Designing a minibinder against the bacterial molybdenum carrier

Target sequence: MVSLLNRIVSGGQTGVDRGALDAALEMQFPCGGWCPAGRLAEDGPIPDRYPLTELPNAGYEERTLQNLLDTDGTVVIHFGSLSGGTLETCEWCVARGKPVKIIDAATTLQAAAAEEIGRFVERYNIETLNVAGPRASKAPQAQQYAREAVTLMLERYVMPFLK

Starting binder, the first incumbent: SREEARAELKAELQEALLELIALKKNGELDKDAAEEKEVVVLFALTLIEKEQDPFDAESIDWDEIAETVEEAREVLEEVKAR

Structure prediction before any mutation:
Amino acid sequence: MVSLLNRIVSGGQTGVDRGALDAALEMQFPCGGWCPAGRLAEDGPIPDRYPLTELPNAGYEERTLQNLLDTDGTVVIHFGSLSGGTLETCEWCVARGKPVKIIDAATTLQAAAAEEIGRFVERYNIETLNVAGPRASKAPQAQQYAREAVTLMLERYVMPFLK
Amino acid sequence: SREEARAELKAELQEALLELIALKKNGELDKDAAEEKEVVVLFALTLIEKEQDPFDAESIDWDEIAETVEEAREVLEEVKAR
């Protein structure tokens, strides 16, 4: 088993986005992505420790699209019902023929999600992985869940097999 | 052939998905109604993709695929009729 994964990408929003970046930073794994002009997020400007690049003249929707187009595949984590921006991300991936893995956190423990993401990364030879899902105001548990799932994925299914 | 029919259906569903998104954004279709149809179409597209992938074939529930594809065809016809 050999992993090609070398970068975690998100848009920097609270919730799943932030959790994925937290995991990468804690594991000292490369991360980044596009964020809205002005580093917008629901809790104010995205903290500078997150190594994101502002997409010129872009809001949430534009930077979400750019992240999925610029990466090799997307993992979408949702919590029960699939709606709003999280649904839109899934739809754009499918409509554009981009690999997407959809995980329902309501029925999937973090360790199982980590395995599913690891298999997805291996199967599609993903080097850059976009991670998307709801913001914290929609799913208060989202940031912690994503942080734990991505940490386990990197720890168990990626970093031991890099080379 | 079945393979050709699936490819044609997939393309039609992808177009329908984009149309549903546009109708939602334009306000021509109620947000909740649009998203309900979007989920049906999205799920059908993911199952068609899973059906065509030999690594996922072991977990295929063929009755589920048939039911989901039929539901998605109903959504497709509704979109076309607009």
């Amino acid at each position: 088993m050999v992993s090609l994964l070398n970068r975690i990408v998100s848009g920097g929003q609270t919730g799943v986005d932030r959790g994925a970046l937290d995991a990468a930073l804690e594991m000292q794994f490369p991360c980044g992505g596009w964020c809205p002009a002005g580093r917008l997020a629901e809790d104010g400007p995205i903290p500078d420790r997150y190594p994101l690049t502002e997409l010129p003249n872009a809001g949430y929707e534009e930077r979400t699209l750019q992240n999925l187009l610029d990466t090799d595949g997307t993992v979408v984590i949702h919590f029960g019902s699939l709606s709003g921006g999280t649904l839109e991300t899934c739809e754009w991936c499918v409509a554009r023929g981009k690999p997407v893995k959809i995980i329902d956190a309501a029925t999937t423990l973090q360790a199982a999600a980590a395995e599913e993401i690891g298999r997805f990364v291996e199967r599609y030879n993903i080097e850059t992985l976009n991670v998307a899902g709801p913001r914290a105001s929609k799913a208060p548990q989202a940031q912690q869940y994503a942080r734990e799932a991505v940490t386990l994925m990197l720890e168990r299914y990626v970093m031991p097999f890099l080379k | 052939s079945r393979e050709e029919a699936r490819a044609e259906l997939k393309a039609e569903l992808q177009e329908a998905l984009l149309e549903l998104i546009a109708l939602k954004k334009n306000g021509e279709l109620d947000k909740d109604a649009a998203e309900e149809k979007e989920v049906v179409v999205l799920f059908a597209l993911t199952l068609i993709e899973k059906e065509q992938d030999p690594f996922d074939a072991e977990s295929i529930d063929w009755d589920e695929i048939a039911e989901t594809v039929e539901e998605a065809r109903e959504v497709l016809e509704e979109v076309k009729a607009r």

All structures and outcomes here are model predictions, untested by experiment.

Problem. Is predicted binding lost with the binder mutation L18M?

Solution. No, it is roughly preserved, and the incumbent stays. In helix 1, L18 rests against the target's W92 and A95, while methionine keeps only A95. A flexible hydrophobic side chain seems an adequate substitute.

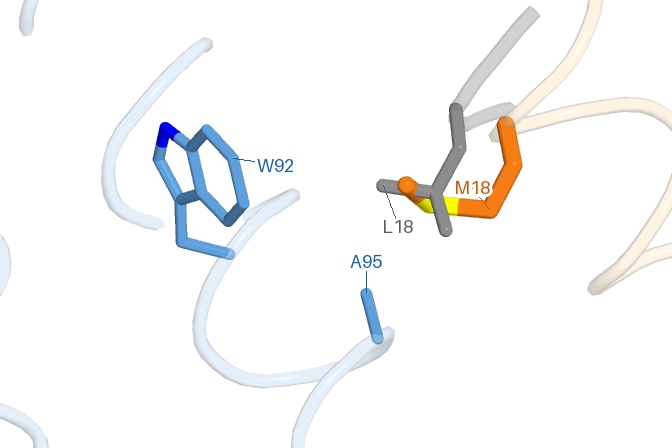
L18M beside target W92 and A95, with the old side chain gray, the new one orange and target residues blue. In every panel, a dashed line is a polar contact in that particular model; the discussion ignores those that don't recur across predictions.

Problem. Is E38I bad news for predicted binding?

Solution. No, it is good news, and this design becomes the incumbent. E38 in helix 2 holds a negative charge near the target's E91. Isoleucine keeps the packing, probably without the repulsion, and binder K24 gains a salt bridge to that same glutamate.

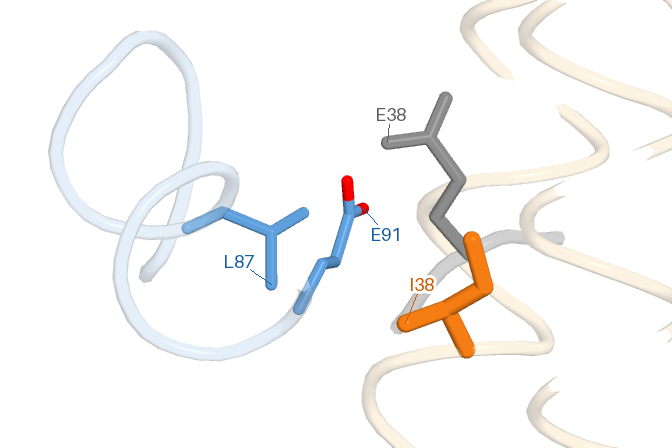
E38I with target L87 and E91.

Problem. Does F43I+E49W improve modelled binding?

Solution. No, it makes it worse. In helix 2, F43 touches target L82, whereas isoleucine finds no lasting partner. Tryptophan trades E49's salt bridge to target R123 and hydrogen bond to Y124 for contact with V100. Either mutation could be responsible, and neither is kept.

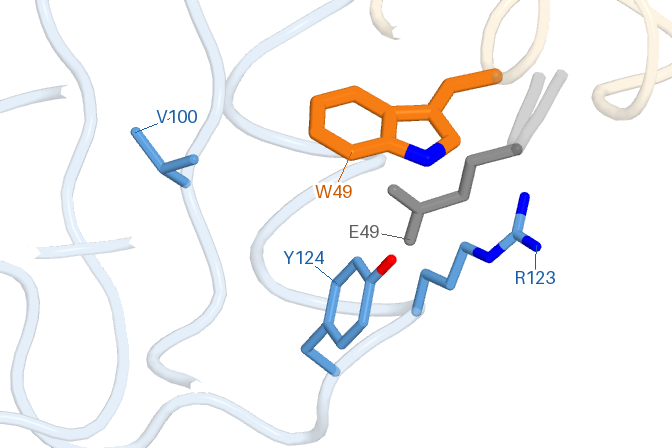
E49W with target V100, R123 and Y124.

Problem. Is D53N expected to make this a weaker binder?

Solution. No, predicted binding is about unchanged, so the incumbent stands. This loop position loses its salt bridge to target R123, which appears dispensable, perhaps because binder E49 also pairs with that arginine.

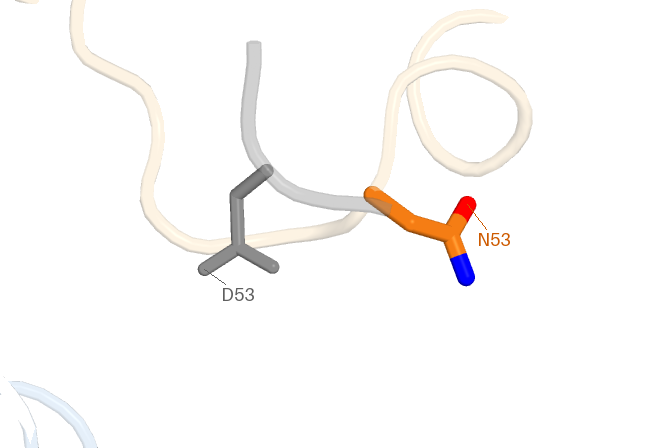
D53N, with the old binder laid onto the new pose and no target residue close enough to draw.

Problem. Is computed binding lost with D56L?

Solution. No, much is gained, making this the incumbent. The loop aspartate only grazes target R119, while leucine lies against E115, E116 and R119. It probably covers the carbon stems of these charged side chains while removing an acid from beside the glutamates. Binder D53 also gains a salt bridge to target R119.

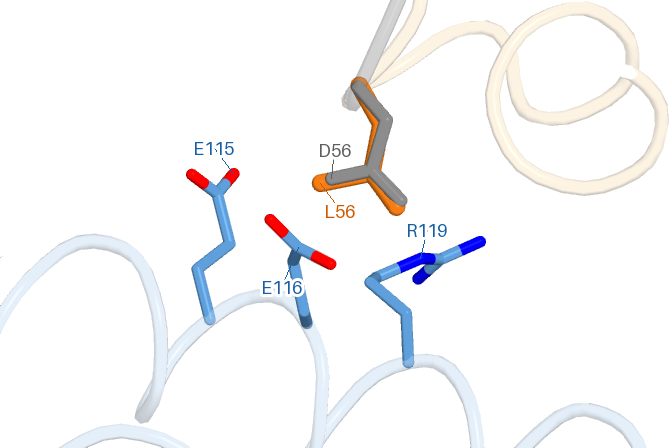
D56L with target E115, E116 and R119, the old binder laid onto the new pose.

Problem. Does L18F spell trouble for predicted binding?

Solution. Yes, serious trouble, and L18 stays. Leucine now sits against target V94, but phenylalanine meets A95 instead, and binder I21 also loses V94. Since methionine is tolerated in the starting design, the rigid ring may be what disturbs helix 1.

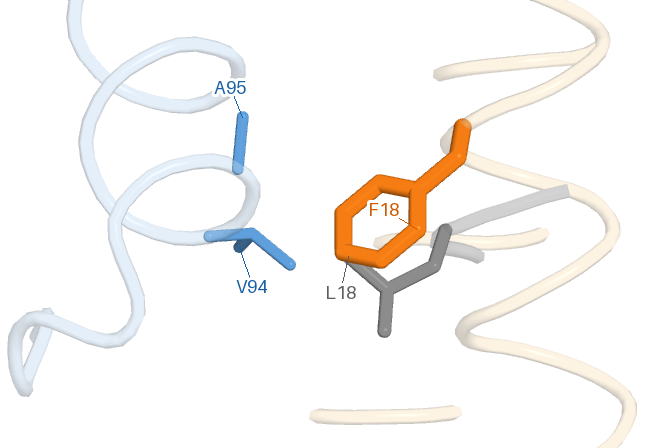
L18F with target V94 and A95.

Problem. Does L56Y improve predicted binding?

Solution. No, it worsens it, and the mutation is dropped. Of leucine's target partners, tyrosine retains only E116, and binder D53 stops packing against target R119. The broad ring seems to fit this patch less well.

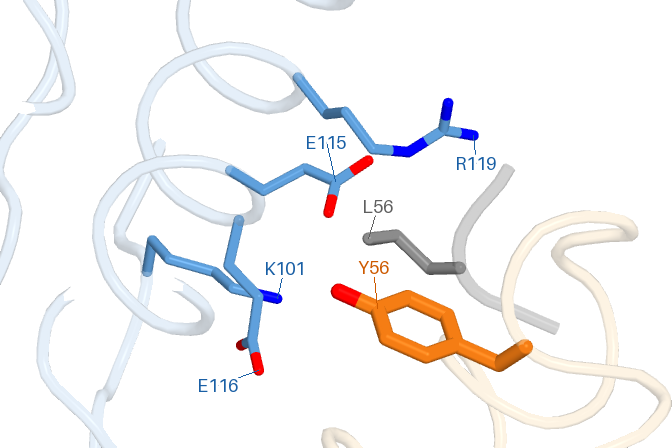
L56Y with target K101, E115, E116 and R119.

Problem. Does L56E make this a weaker binder in the model?

Solution. Yes, it is predicted to be weaker, so leucine remains. Glutamate forms a salt bridge with target K101 but abandons E115, E116 and R119. The new charge pair apparently cannot repay the lost packing.

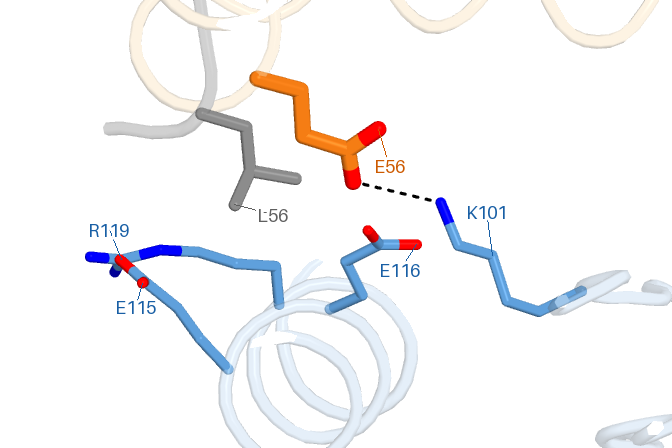
L56E with target K101, E115, E116 and R119.

Problem. Is modelled binding lost with V39F?

Solution. Yes, it declines sharply, and the incumbent holds. V39 in helix 2 nestles against target L87, whereas the mutant cannot be placed reliably on the target. Crowding is plausible, though there are no dependable contacts to confirm it.

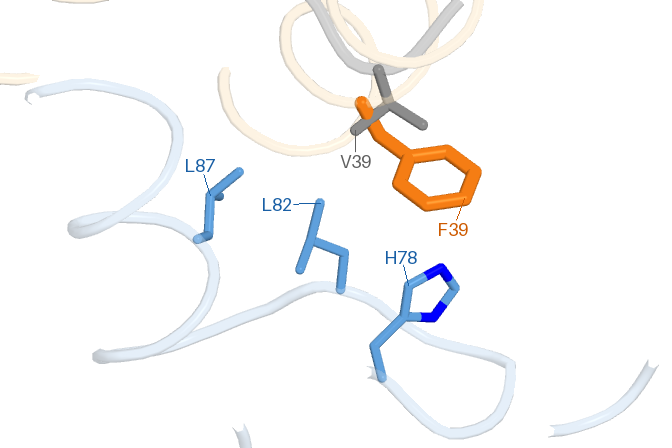
V39F with target H78, L82 and L87.

Problem. Is K24Y bad news for computed binding?

Solution. Yes, very bad news, and it is discarded. K24 in helix 1 lies along target E91 and forms a salt bridge with it. Tyrosine cannot supply that charge, a likely cost, although the mutant's placement is uncertain.

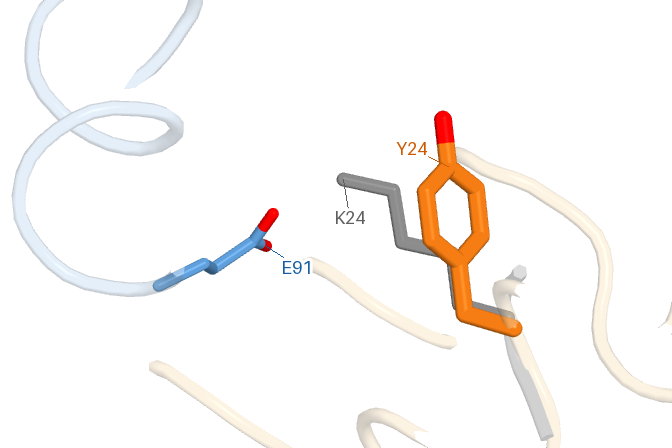
K24Y with target E91, the variant laid onto the earlier design's pose.

Problem. Does L56H improve expected binding?

Solution. No, it makes it much worse, and leucine is kept. Histidine merely brushes target E116, giving up the packing across E115, E116 and R119, and binder K50 loses its salt bridge to target E116. A polar ring seems a poor replacement for an aliphatic chain.

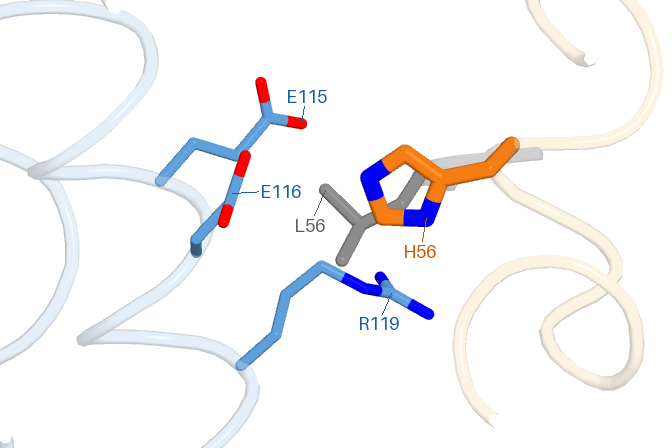
L56H with target E115, E116 and R119.

Problem. Is K50P predicted to weaken the binder?

Solution. Yes, greatly, so K50 stays. Its salt bridge to target E116 gives way to a backbone hydrogen bond with R123, while binder L18 and I21 leave target V94. Besides removing a charge, proline lacks the amide hydrogen that helices use and may distort helix 2.

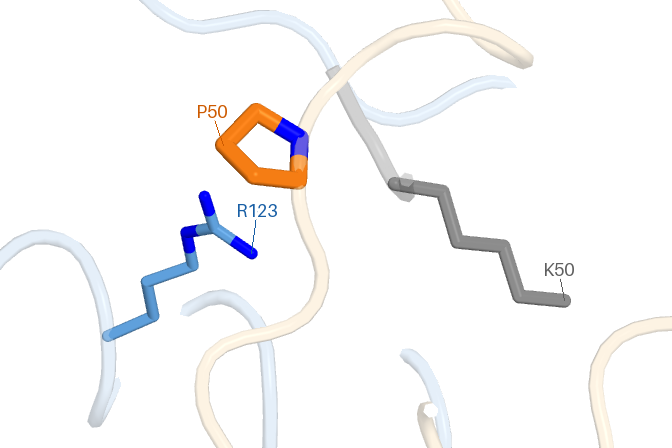
K50P with target R123, the old binder laid onto the new pose.

Problem. Is predicted binding lost with L17Y?

Solution. Yes, it falls steeply, and the incumbent is unchanged. L17 in helix 1 presses against target V94, and with tyrosine no trustworthy arrangement emerges. The larger, polar-tipped side chain may not fit there.

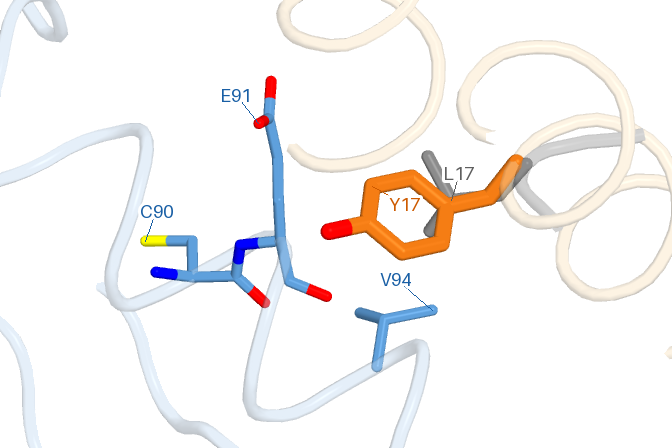
L17Y with target C90, E91 and V94, the variant laid onto the earlier design's pose.

Problem. Is L56K a setback for modelled binding?

Solution. Yes, a large one, and it is not kept. Lysine only skims target E116 and R119, and binder K50's salt bridge disappears. With both charges faring worse than leucine, position 56 appears to reward nonpolar fit.

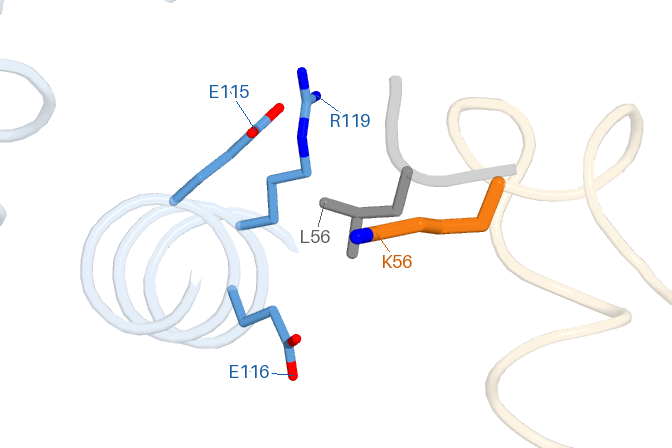
L56K with target E115, E116 and R119.

Problem. Does Q52E improve computed binding?

Solution. Yes, and this design takes over as incumbent. At the end of helix 2, glutamine hardly reaches target R123, whereas glutamate forms a salt bridge with it. The two are similar in size, so charge is the likely cause.

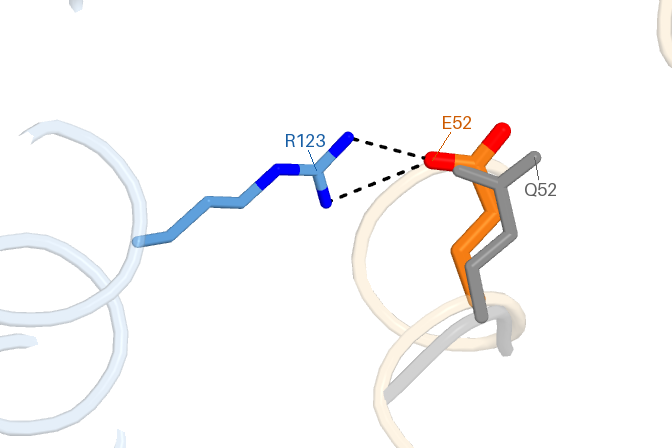
Q52E with target R123.

Problem. Is K24H expected to give a weaker binder?

Solution. Yes, the prediction is far weaker, and lysine stays. The incumbent's K24 packs and pairs with target E91, but the mutant has no reliable docked position. Histidine is shorter and mostly neutral, so, as with tyrosine, the missing charge may matter.

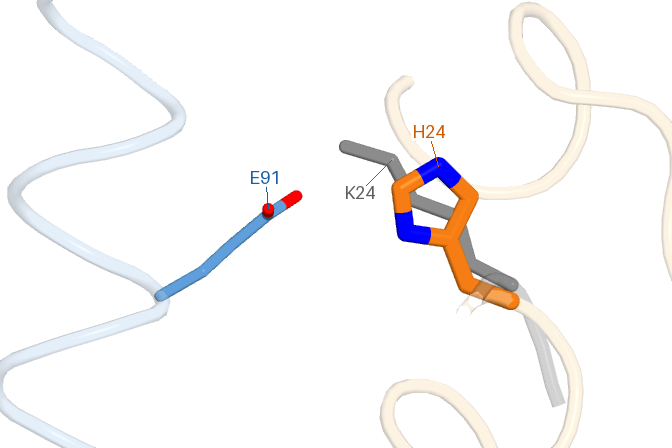
K24H with target E91, the variant laid onto the earlier design's pose.

Problem. Is predicted binding lost with T46Q+I65Y?

Solution. No, it is gained, and both mutations enter the incumbent. T46 in helix 2 scarcely meets target I102. The longer glutamine hydrogen-bonds to the backbone of target strand residues V100 and I102 and packs against K101 and I102. Binder E49 also gains contacts with target R123 and Y124. Position 65 in helix 3 has no stable target contact before or after, which points toward Q46, but neither mutation is tested alone.

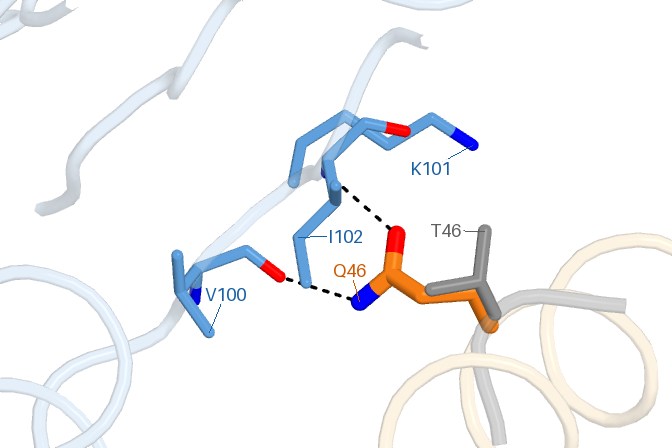
T46Q with target V100, K101 and I102.

The best design overall carries E38I+T46Q+Q52E+D56L+I65Y. It is predicted to bind far better than the start, with a confidently modelled interface.

Final sequence: SREEARAELKAELQEALLELIALKKNGELDKDAAEEKIVVVLFALQLIEKEEDPFLAESIDWDEYAETVEEAREVLEEVKAR

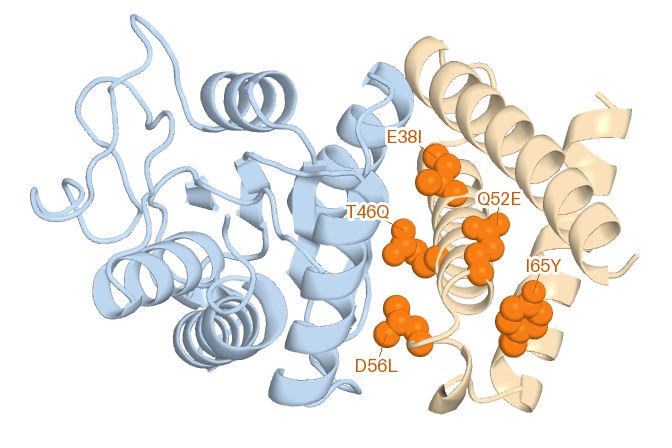
The final complex, with the target pale blue, the binder pale orange and side chains that differ from the start as orange spheres.

The predictions favor aliphatic side chains against the target helix bearing L87, E91 and V94, supplied by binder L17, L18, I21, I38 and V39. They also favor leucine at binder position 56, across target E115, E116 and R119. Around this packing they prefer complementary charges: binder K24 with target E91, binder K50 with target E116, and binder E52 with target R123. Binder F43 against target L82, E49 beside target R123 and Y124, and Q46 along the target strand also look useful, though each is tested only in a paired mutation.

The predictions argue against an acid at binder position 38, aromatic rings at 17, 18, 24 or 39, proline at 50, and charged or aromatic residues at 56.